The target was a [ribosomal protein bS18]-alanine N-acetyltransferase from Halanaerobiaceae. Its site combined strands bearing aromatic and aliphatic side chains with neighboring helices and loops rich in charged groups.

Target sequence: MYIEIVSMKETHLDDVLRIEEDSFPDPWSLRSFCREIKENPYAHYFVALNSSKVIGYIGGWVIIDELHITNLAVDPLYRRKGIARKLLNRLVVRAKQEGSLRVTLEVRVSNSSAIALYKKYGFIPVGCRPKYYTNDHEDALIMWKEIIDEGE

Starting nanobody (VHH): QWQLVESGGGLVQAGGSLRLSCTASGFTLSWYSMAWYRQTAGNEREWVAFITYTGAPLYAKSVKGRFTISRDNAKNTVYLQMNSLKPEDTAVYYCATGTLRSLFSGNAPYWGQGTPVTVSS

The two are predicted to dock like this:
Amino acid sequence: MYIEIVSMKETHLDDVLRIEEDSFPDPWSLRSFCREIKENPYAHYFVALNSSKVIGYIGGWVIIDELHITNLAVDPLYRRKGIARKLLNRLVVRAKQEGSLRVTLEVRVSNSSAIALYKKYGFIPVGCRPKYYTNDHEDALIMWKEIIDEGE
Amino acid sequence: QWQLVESGGGLVQAGGSLRLSCTASGFTLSWYSMAWYRQTAGNEREWVAFITYTGAPLYAKSVKGRFTISRDNAKNTVYLQMNSLKPEDTAVYYCATGTLRSLFSGNAPYWGQGTPVTVSS
């Protein structure tokens, strides 16, 4: 299996929407993704490709010196194959090039597998937002990671 | 319950200034990102400005350089300072909170009732 990570483009969006609808109870529309990749100068979005088919994606906003991850999803058939970690690495490299010093994200407190992935990647829990997710009023865990040069 | 209440709207001449406030009750804003939207009749809500819970601001191209978003967590309030107002800025202004995903998409779970702003020429 050959995995390539590239910038998200309109040609990827049919596959992205399929994964989005399977992964989130409040999926973005085609219009929302189009605006994000074409019109949001703070946004950086990447897809993971297996032979031209989108199998995962990540996105976030670089705001001053912070990366705020907005989306991370992997096709269920390709989970537990390191795809999420590859996507994270690619976005963090871009954010560092853009001057980011820190990364933050929100995750459902019940999503133990995602929390474990983020902790393994070096994120630390720092706070909680009550009733953050609209579909079931679940709390969000807020996590941070410092972006540090190796050897420092 | 959880409420967002906007205030500070009104009638102002072109070139003038207004300061909008958005005060939360029933919850604490300190961990929440906040957005201002505006809406004219018959149109979708348009994103105007965003402020992260850390205080980092973002602006729509149409207002950058004229509007300033800020937060005062001690007062549980977010502000929108609107300078150099144009007739095109006439709208009902709404504040909202939610995830970054929900705020950008306009599907935020918590919205204020809106405060009307009219800019006359």
């Amino acid at each position: 299996m050959y995995i390539e990570i590239v910038s998200m483009k309109e040609t990827h969006l049919d596959d992205v929407l399929r994964i989005e609808e399977d992964s989130f109870p409040d999926p973005w529309s085609l219009r929302s993704f189009c605006r994000e990749i074409k019109e949001n100068p703070y946004a950086h979005y990447f897809v993971a490709l297996n032979s031209s088919k989108v199998i995962g994606y990540i996105g976030g906003w670089v705001i001053i010196d912070e990366l705020h991850i907005t989306n991370l999803a992997v096709d269920p058939l390709y989970r537990r194959k390191g795809i999420a970690r590859k996507l994270l690495n690619r976005l963090v490299v871009r954010a560092k090039q853009e001057g980011s010093l820190r990364v933050t994200l929100e995750v459902r407190v019940s999503n133990s597998s995602a929390i474990a992935l983020y902790k393994k990647y070096g994120f630390i829990p720092v706070g909680c937002r009550p009733k953050y997710y609209t579909n079931d009023h679940e709390d969000a865990l807020i996590m941070w990671k410092e972006i540090i040069d190796e050897g420092e | 319950q959880w409420q967002l209440v906007e205030s500070g709207g009104g009638l102002v001449q072109a070139g003038g200034s207004l300061r909008l406030s958005c005060t939360a009750s029933g919850f604490t804003l300190s961990w929440y990102s906040m957005a201002w939207y505006r809406q004219t009749a018959g149109n979708e809500r348009e994103w105007v400005a965003f402020i992260t819970y850390t205080g980092a601001p973002l602006y729509a191209k149409s207002v950058k350089g004229r509007f300033t978003i800020s937060r005062d967590n001690a007062k549980n309030t977010v502000y929108l300072q609107m300078n150099s107002l144009k007739p095109e800025d006439t709208a009902v202004y709404y504040c909202a909170t939610g995830t970054l995903r929900s705020l950008f998409s306009g599907n935020a779970p918590y919205w204020g009732q809106g405060t009307p702003v009219t800019v006359s020429s």

Numbering runs sequentially along each chain rather than by an antibody scheme. All structures and binding outcomes here were computed, and none was measured. Changed residues are always the binder's, and the residues they touched are the target's. The starting nanobody, the first baseline, laid CDR2 over target I63 and W144 and reached with CDR3 past W61 toward E20, D26 and W28.

Candidate 1 made W31L, A56G and L100V. W31 had rested on V126, G127 and I142, A56 on I63, and L100 on W61, H68 and T70. Predicted binding was on par with the baseline, which stayed. L31 kept only a backbone hydrogen bond to R129 and V100 left H68, but new hydrogen bonds, including binder R101 to target N71, may have compensated.

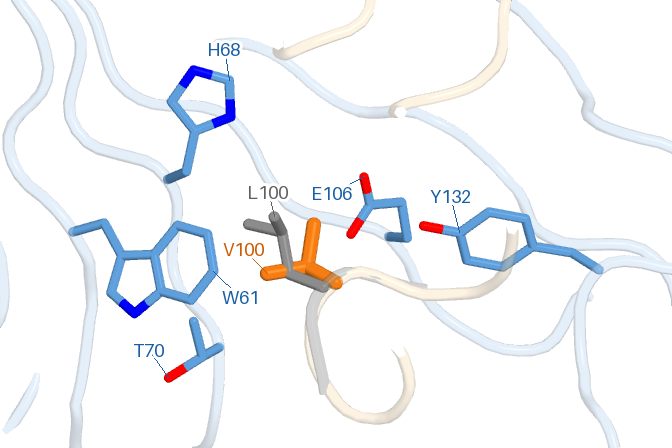
L100V, with the old side chain gray, the new one orange, and target W61, H68 and T70 blue. Only one of the repeated predictions is pictured each time, with dashes for its possible hydrogen bonds; the description keeps to bonds found in a majority of the models.

Candidate 2 combined W31L with Y53F and A56N. Y53 had hydrogen-bonded to T104 and W144. The binder showed a gain in predicted affinity and became the baseline. F53 lay against T104, I142 and W144, while N56 touched I64 and hydrogen-bonded to E66 and the I63 backbone. Broader nonpolar contact and the amide's bonds could both have contributed.

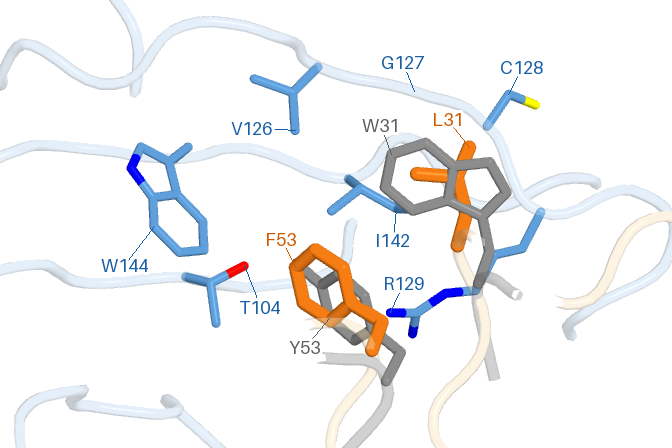
W31L and Y53F beside target T104, R129, I142 and W144.

Candidate 3 carried F53I, N56Y, T99Y and R101A. T99 had hydrogen-bonded to Y132, while R101 had paired with E20, lain against F24 and W28, and bonded to the D26 backbone. Modelled binding went down sharply. No reliable pose emerged, so contacts could not explain the drop.

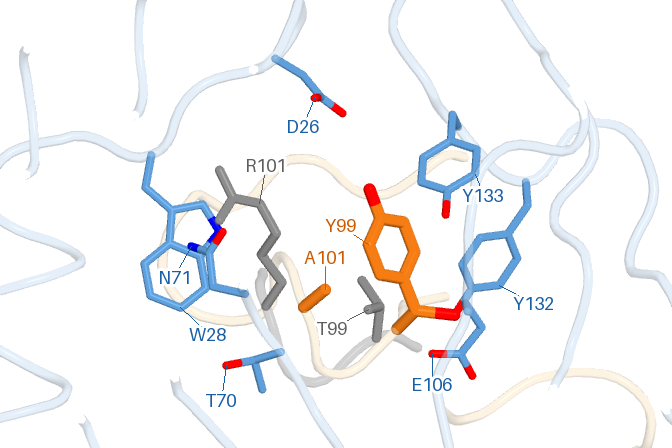
R101A and T99Y with target D26, W28 and Y132.

Candidate 4 made F53S, N56H and P57V, replacing the ring on W144, the amide beside E66 and a proline that grazed I63 and I64. In the model, this greatly impaired binding. H56 hydrogen-bonded to D65 and E66, but S53 only brushed R129 and V57 had no lasting partner. Uncovering I142 and W144 was a plausible cost.

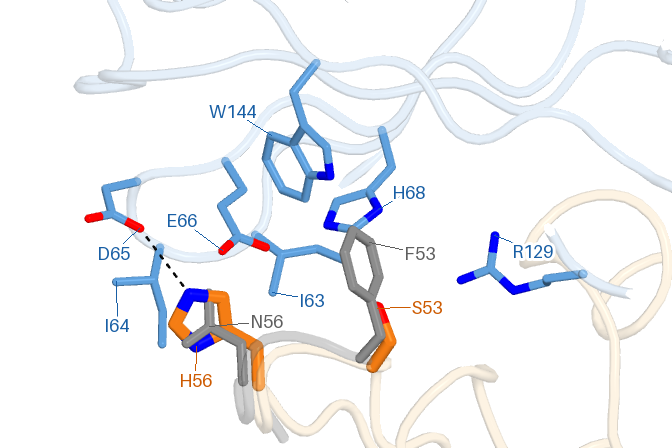
N56H and F53S near target D65, E66 and W144.

Candidate 5 introduced L58V, T99I, R101F and F104Y. L58 had touched Y42, W61 and I63, and F104 had touched R35 and W61. The binder was predicted to be far inferior to the baseline. Y104 kept those partners, but V58 lost W61 and F101 held only W28, suggesting that a ring could not replace arginine's charge and hydrogen bonds.

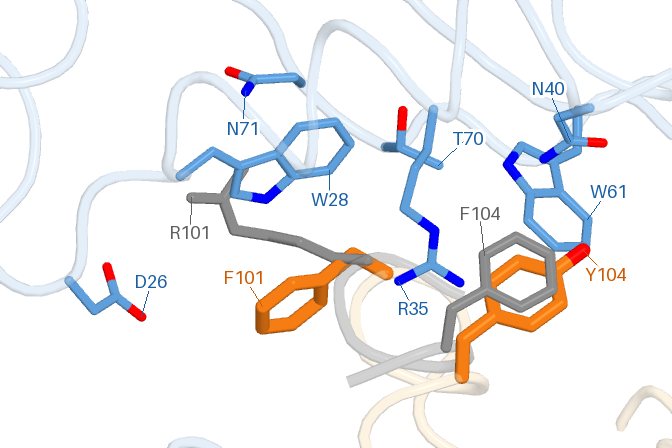
R101F and F104Y with target W28, R35 and W61.

Candidate 6 comprised P57K, L58Q, L100Y and R101P. Both leucines had contacted W61 and I63. Computed affinity suffered a large loss, and the binder could not be placed with confidence. Proline may have distorted CDR3 as well as removing a charge.

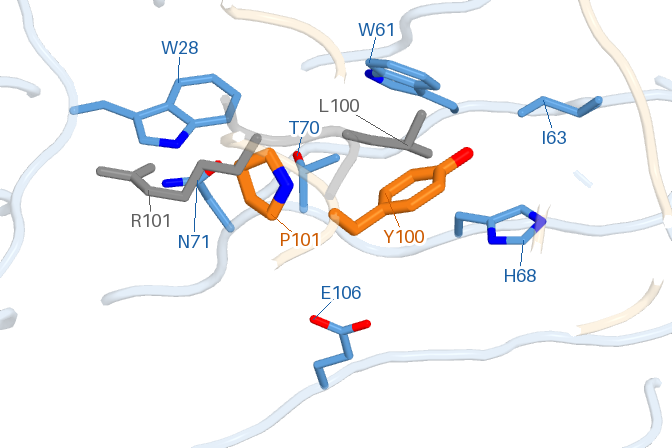
R101P and L100Y near target W28, W61 and H68.

Candidate 7 made Y32H, T52I, L58F and R101S. Y32 had touched R129 and bonded to the P130 backbone, and T52 had rested on H68. Expected binding fell steeply. There was no dependable pose to interpret, although serine was presumably too short to reach target E20.

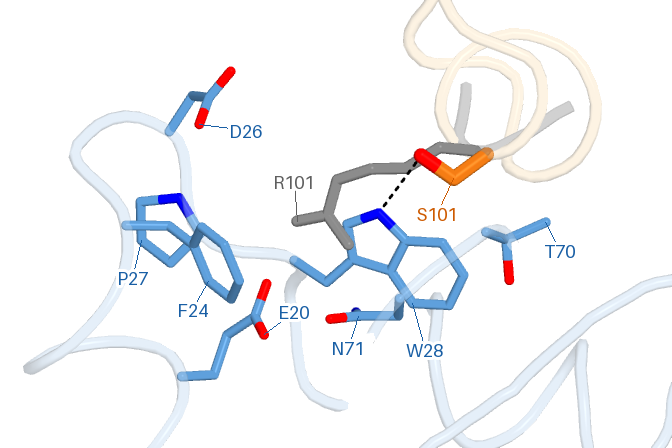
R101S with target E20, F24, D26 and W28.

Candidate 8 applied F53Y, L100V and F104Q to one side chain on W144 and two on W61. As modelled, these appeared to impair binding. Q104 hydrogen-bonded to E36 but left R35, V100 exchanged I63 for T70, and Y53 bonded to W144 but left T104 and I142. The new polar bonds perhaps did not repay the lost packing.

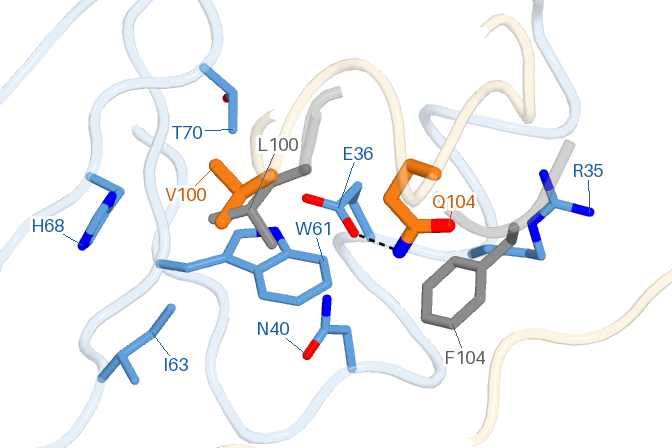
F104Q and L100V beside target E36, W61 and H68.

Candidate 9 carried T54H, T99L and R101D. T54 had contacted E66 and W144, T99 Y132, and R101 the region around E20. The prediction placed it far below the baseline. H54 added a hydrogen bond to target R102, but D101 merely rested on W28 and W61. A carboxylate probably suited this acidic region poorly.

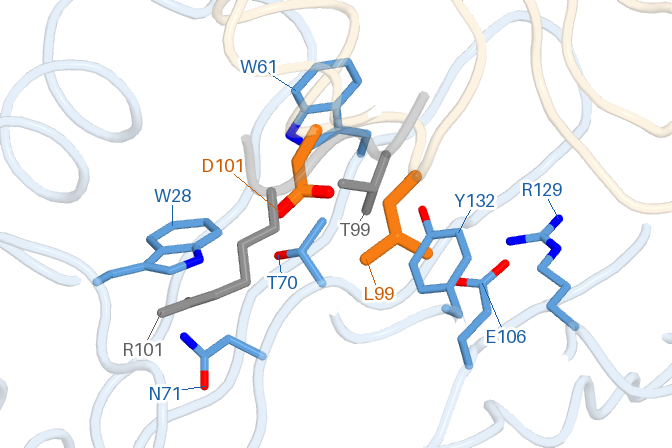
R101D and T99L near target W28, W61 and Y132.

Candidate 10 made S33N, L58A, G98V and S105R. L58 had covered Y42, W61 and I63, S33 had grazed R129, and the other two lacked steady partners. Predicted affinity rose, and all four changes entered the baseline. V98 made a backbone hydrogen bond to Y132, N33 stayed peripheral, and R105 had no stable contact. A58 released I63, while binder F50 and N56 met it and binder W47 reached W61. The smaller residue may have let its neighbors settle closer.

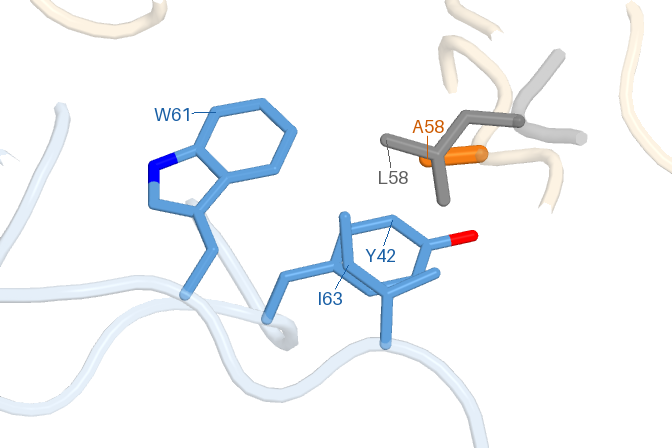
L58A with target Y42, W61 and I63.

Candidate 11 combined L29F, L100V and S102D. Of the old residues, only L100 had steady contacts, with W61, H68 and T70. Computed binding went up, making this the baseline. V100 kept all three partners and F29 found none. D102 hydrogen-bonded to Y132 despite the like charge of D26 nearby, and binder T99 also bonded to Y132. A firmer hold on that loop possibly outweighed contacts lost at target P130 and K131.

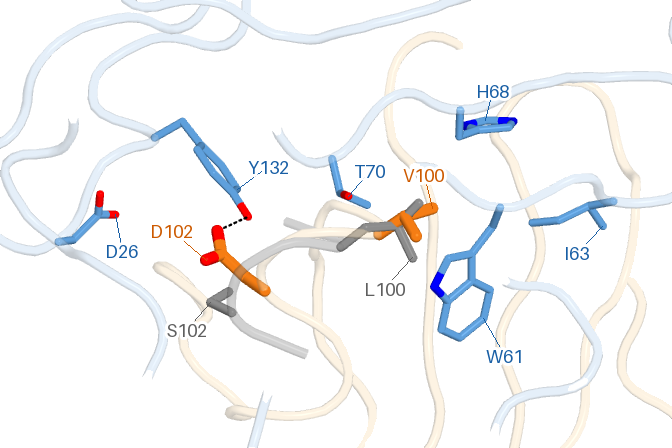
L100V and S102D beside target D26, W61 and Y132.

Candidate 12 introduced T52S, F53L, N56K and R101I. F53 had covered I142 and W144, N56 had bonded to D65, and R101 by now paired with both E20 and D26. The model indicated severely impaired binding. K56 formed salt bridges with D65 and E66, but these apparently could not offset the ion pairs missing at I101 and the faint contact of L53.

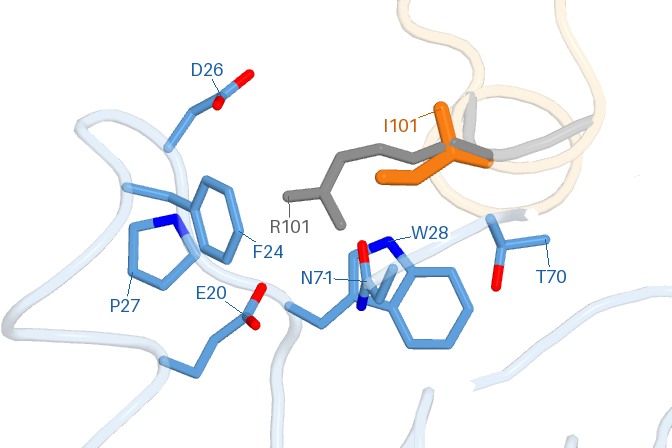
R101I with target E20, D26, W28 and T70.

Candidate 13 made Y32E, T52M, Y59W and R105H. The first three positions had contacted R129, H68 and Y42 respectively, and in this baseline R105 paired with D26 and bonded to the D26 and P27 backbone. The result was a predicted binder inferior to the baseline. The first three kept their partners, while H105 touched W28, S32 and E36. Losing the D26 salt bridge was one likely cause.

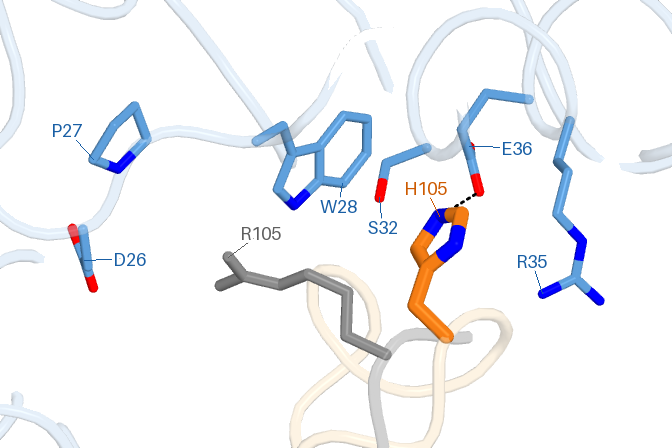
R105H near target D26, P27, W28 and E36.

Candidate 14 comprised N56G, A58L, F104G and N107I. N56 had bonded to I63 and D65, A58 had touched Y42 and I63, F104 had spanned R35, E36, N40 and W61, and N107 had bonded to T134. A large loss in modelled affinity followed. L58 regained W61 and I107 touched T134, but the glycines gave up their positions' side-chain contacts, probably the greater effect.

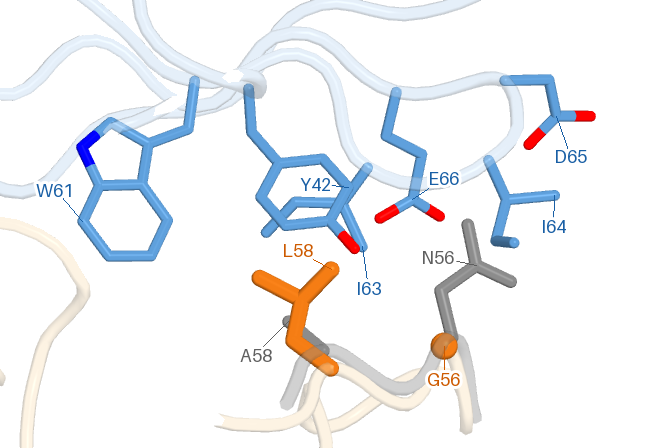
A58L and N56G beside target Y42, W61, I63 and D65.

Candidate 15 carried T52K, Y59F, V100T and L103T. T52 and V100 had shared H68, Y59 had bonded to Y42, and V100 and L103 had shared W61. Predicted binding dropped heavily. K52 paired with E66, yet T100 left W61 and binder F53 lost I142 and W144. The lysine may have displaced CDR2 from its nonpolar seat.

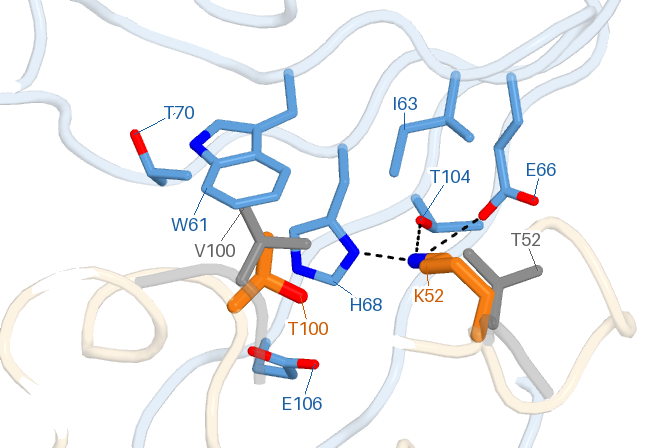
V100T and T52K with target W61, E66 and H68.

Candidate 16 made N56G, V100P and F104R, replacing the amide at D65 and two hydrophobic residues on W61. In the model, binding appeared much weakened. G56 scarcely reached the target, P100 held only H68, and R104 paired with E39 but sat near R35. Thinner packing and charge repulsion were both plausible costs.

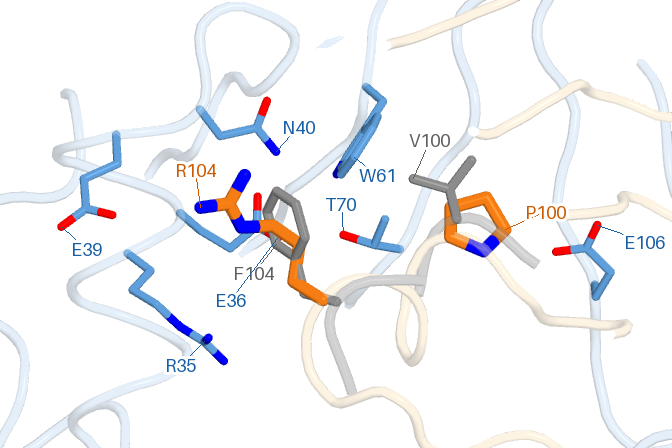
F104R and V100P near target R35, E39 and W61.

Candidate 17 combined L31D, R101Y, F104Y and R105W. L31 had bonded through its backbone to R129, F104 had lain between R35 and W61, and both arginines had paired with D26. It was expected to bind far less well than the baseline. D31 kept its bond and Y101 still bonded to the D26 backbone, while Y104 left R35 and E36 and W105 shifted to R31 and S32. The aromatic rings seemingly could not replace the salt bridges.

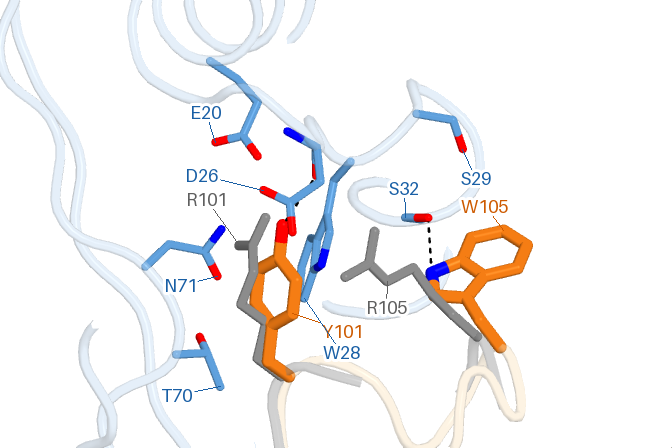
R101Y and R105W with target E20, D26, W28 and S32.

The best design was candidate 11, carrying L29F, W31L, S33N, Y53F, A56N, L58A, G98V, L100V, S102D and S105R. It was predicted to bind far better than the start, with a confidently modelled interface.

Final sequence: QWQLVESGGGLVQAGGSLRLSCTASGFTFSLYNMAWYRQTAGNEREWVAFITFTGNPAYAKSVKGRFTISRDNAKNTVYLQMNSLKPEDTAVYYCATVTVRDLFRGNAPYWGQGTPVTVSS

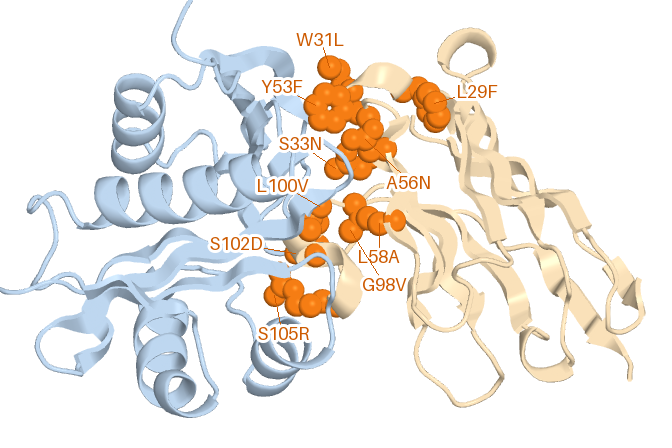
The final complex, with the target pale blue, the binder pale orange and side chains that differ from the start as orange spheres.

The predictions most consistently favored arginine at binder position 101, facing target E20, D26 and W28. Every candidate that replaced it fared far worse, although no change at any position was tested alone. A second arginine at 105 served the same acidic region. Around target W61, they favored valine or leucine at 100 and phenylalanine at 104, with alanine sufficient at 58. They also favored phenylalanine at 53 against I142 and W144, asparagine at 56 beside I63 to E66, and hydrogen-bonding side chains at 99 and 102 for Y132. They argued against neutral or acidic residues at 101, glycine or arginine at 104, proline at 100, and shrinking 53. New salt bridges elsewhere did not rescue predicted binding when these central contacts were given up.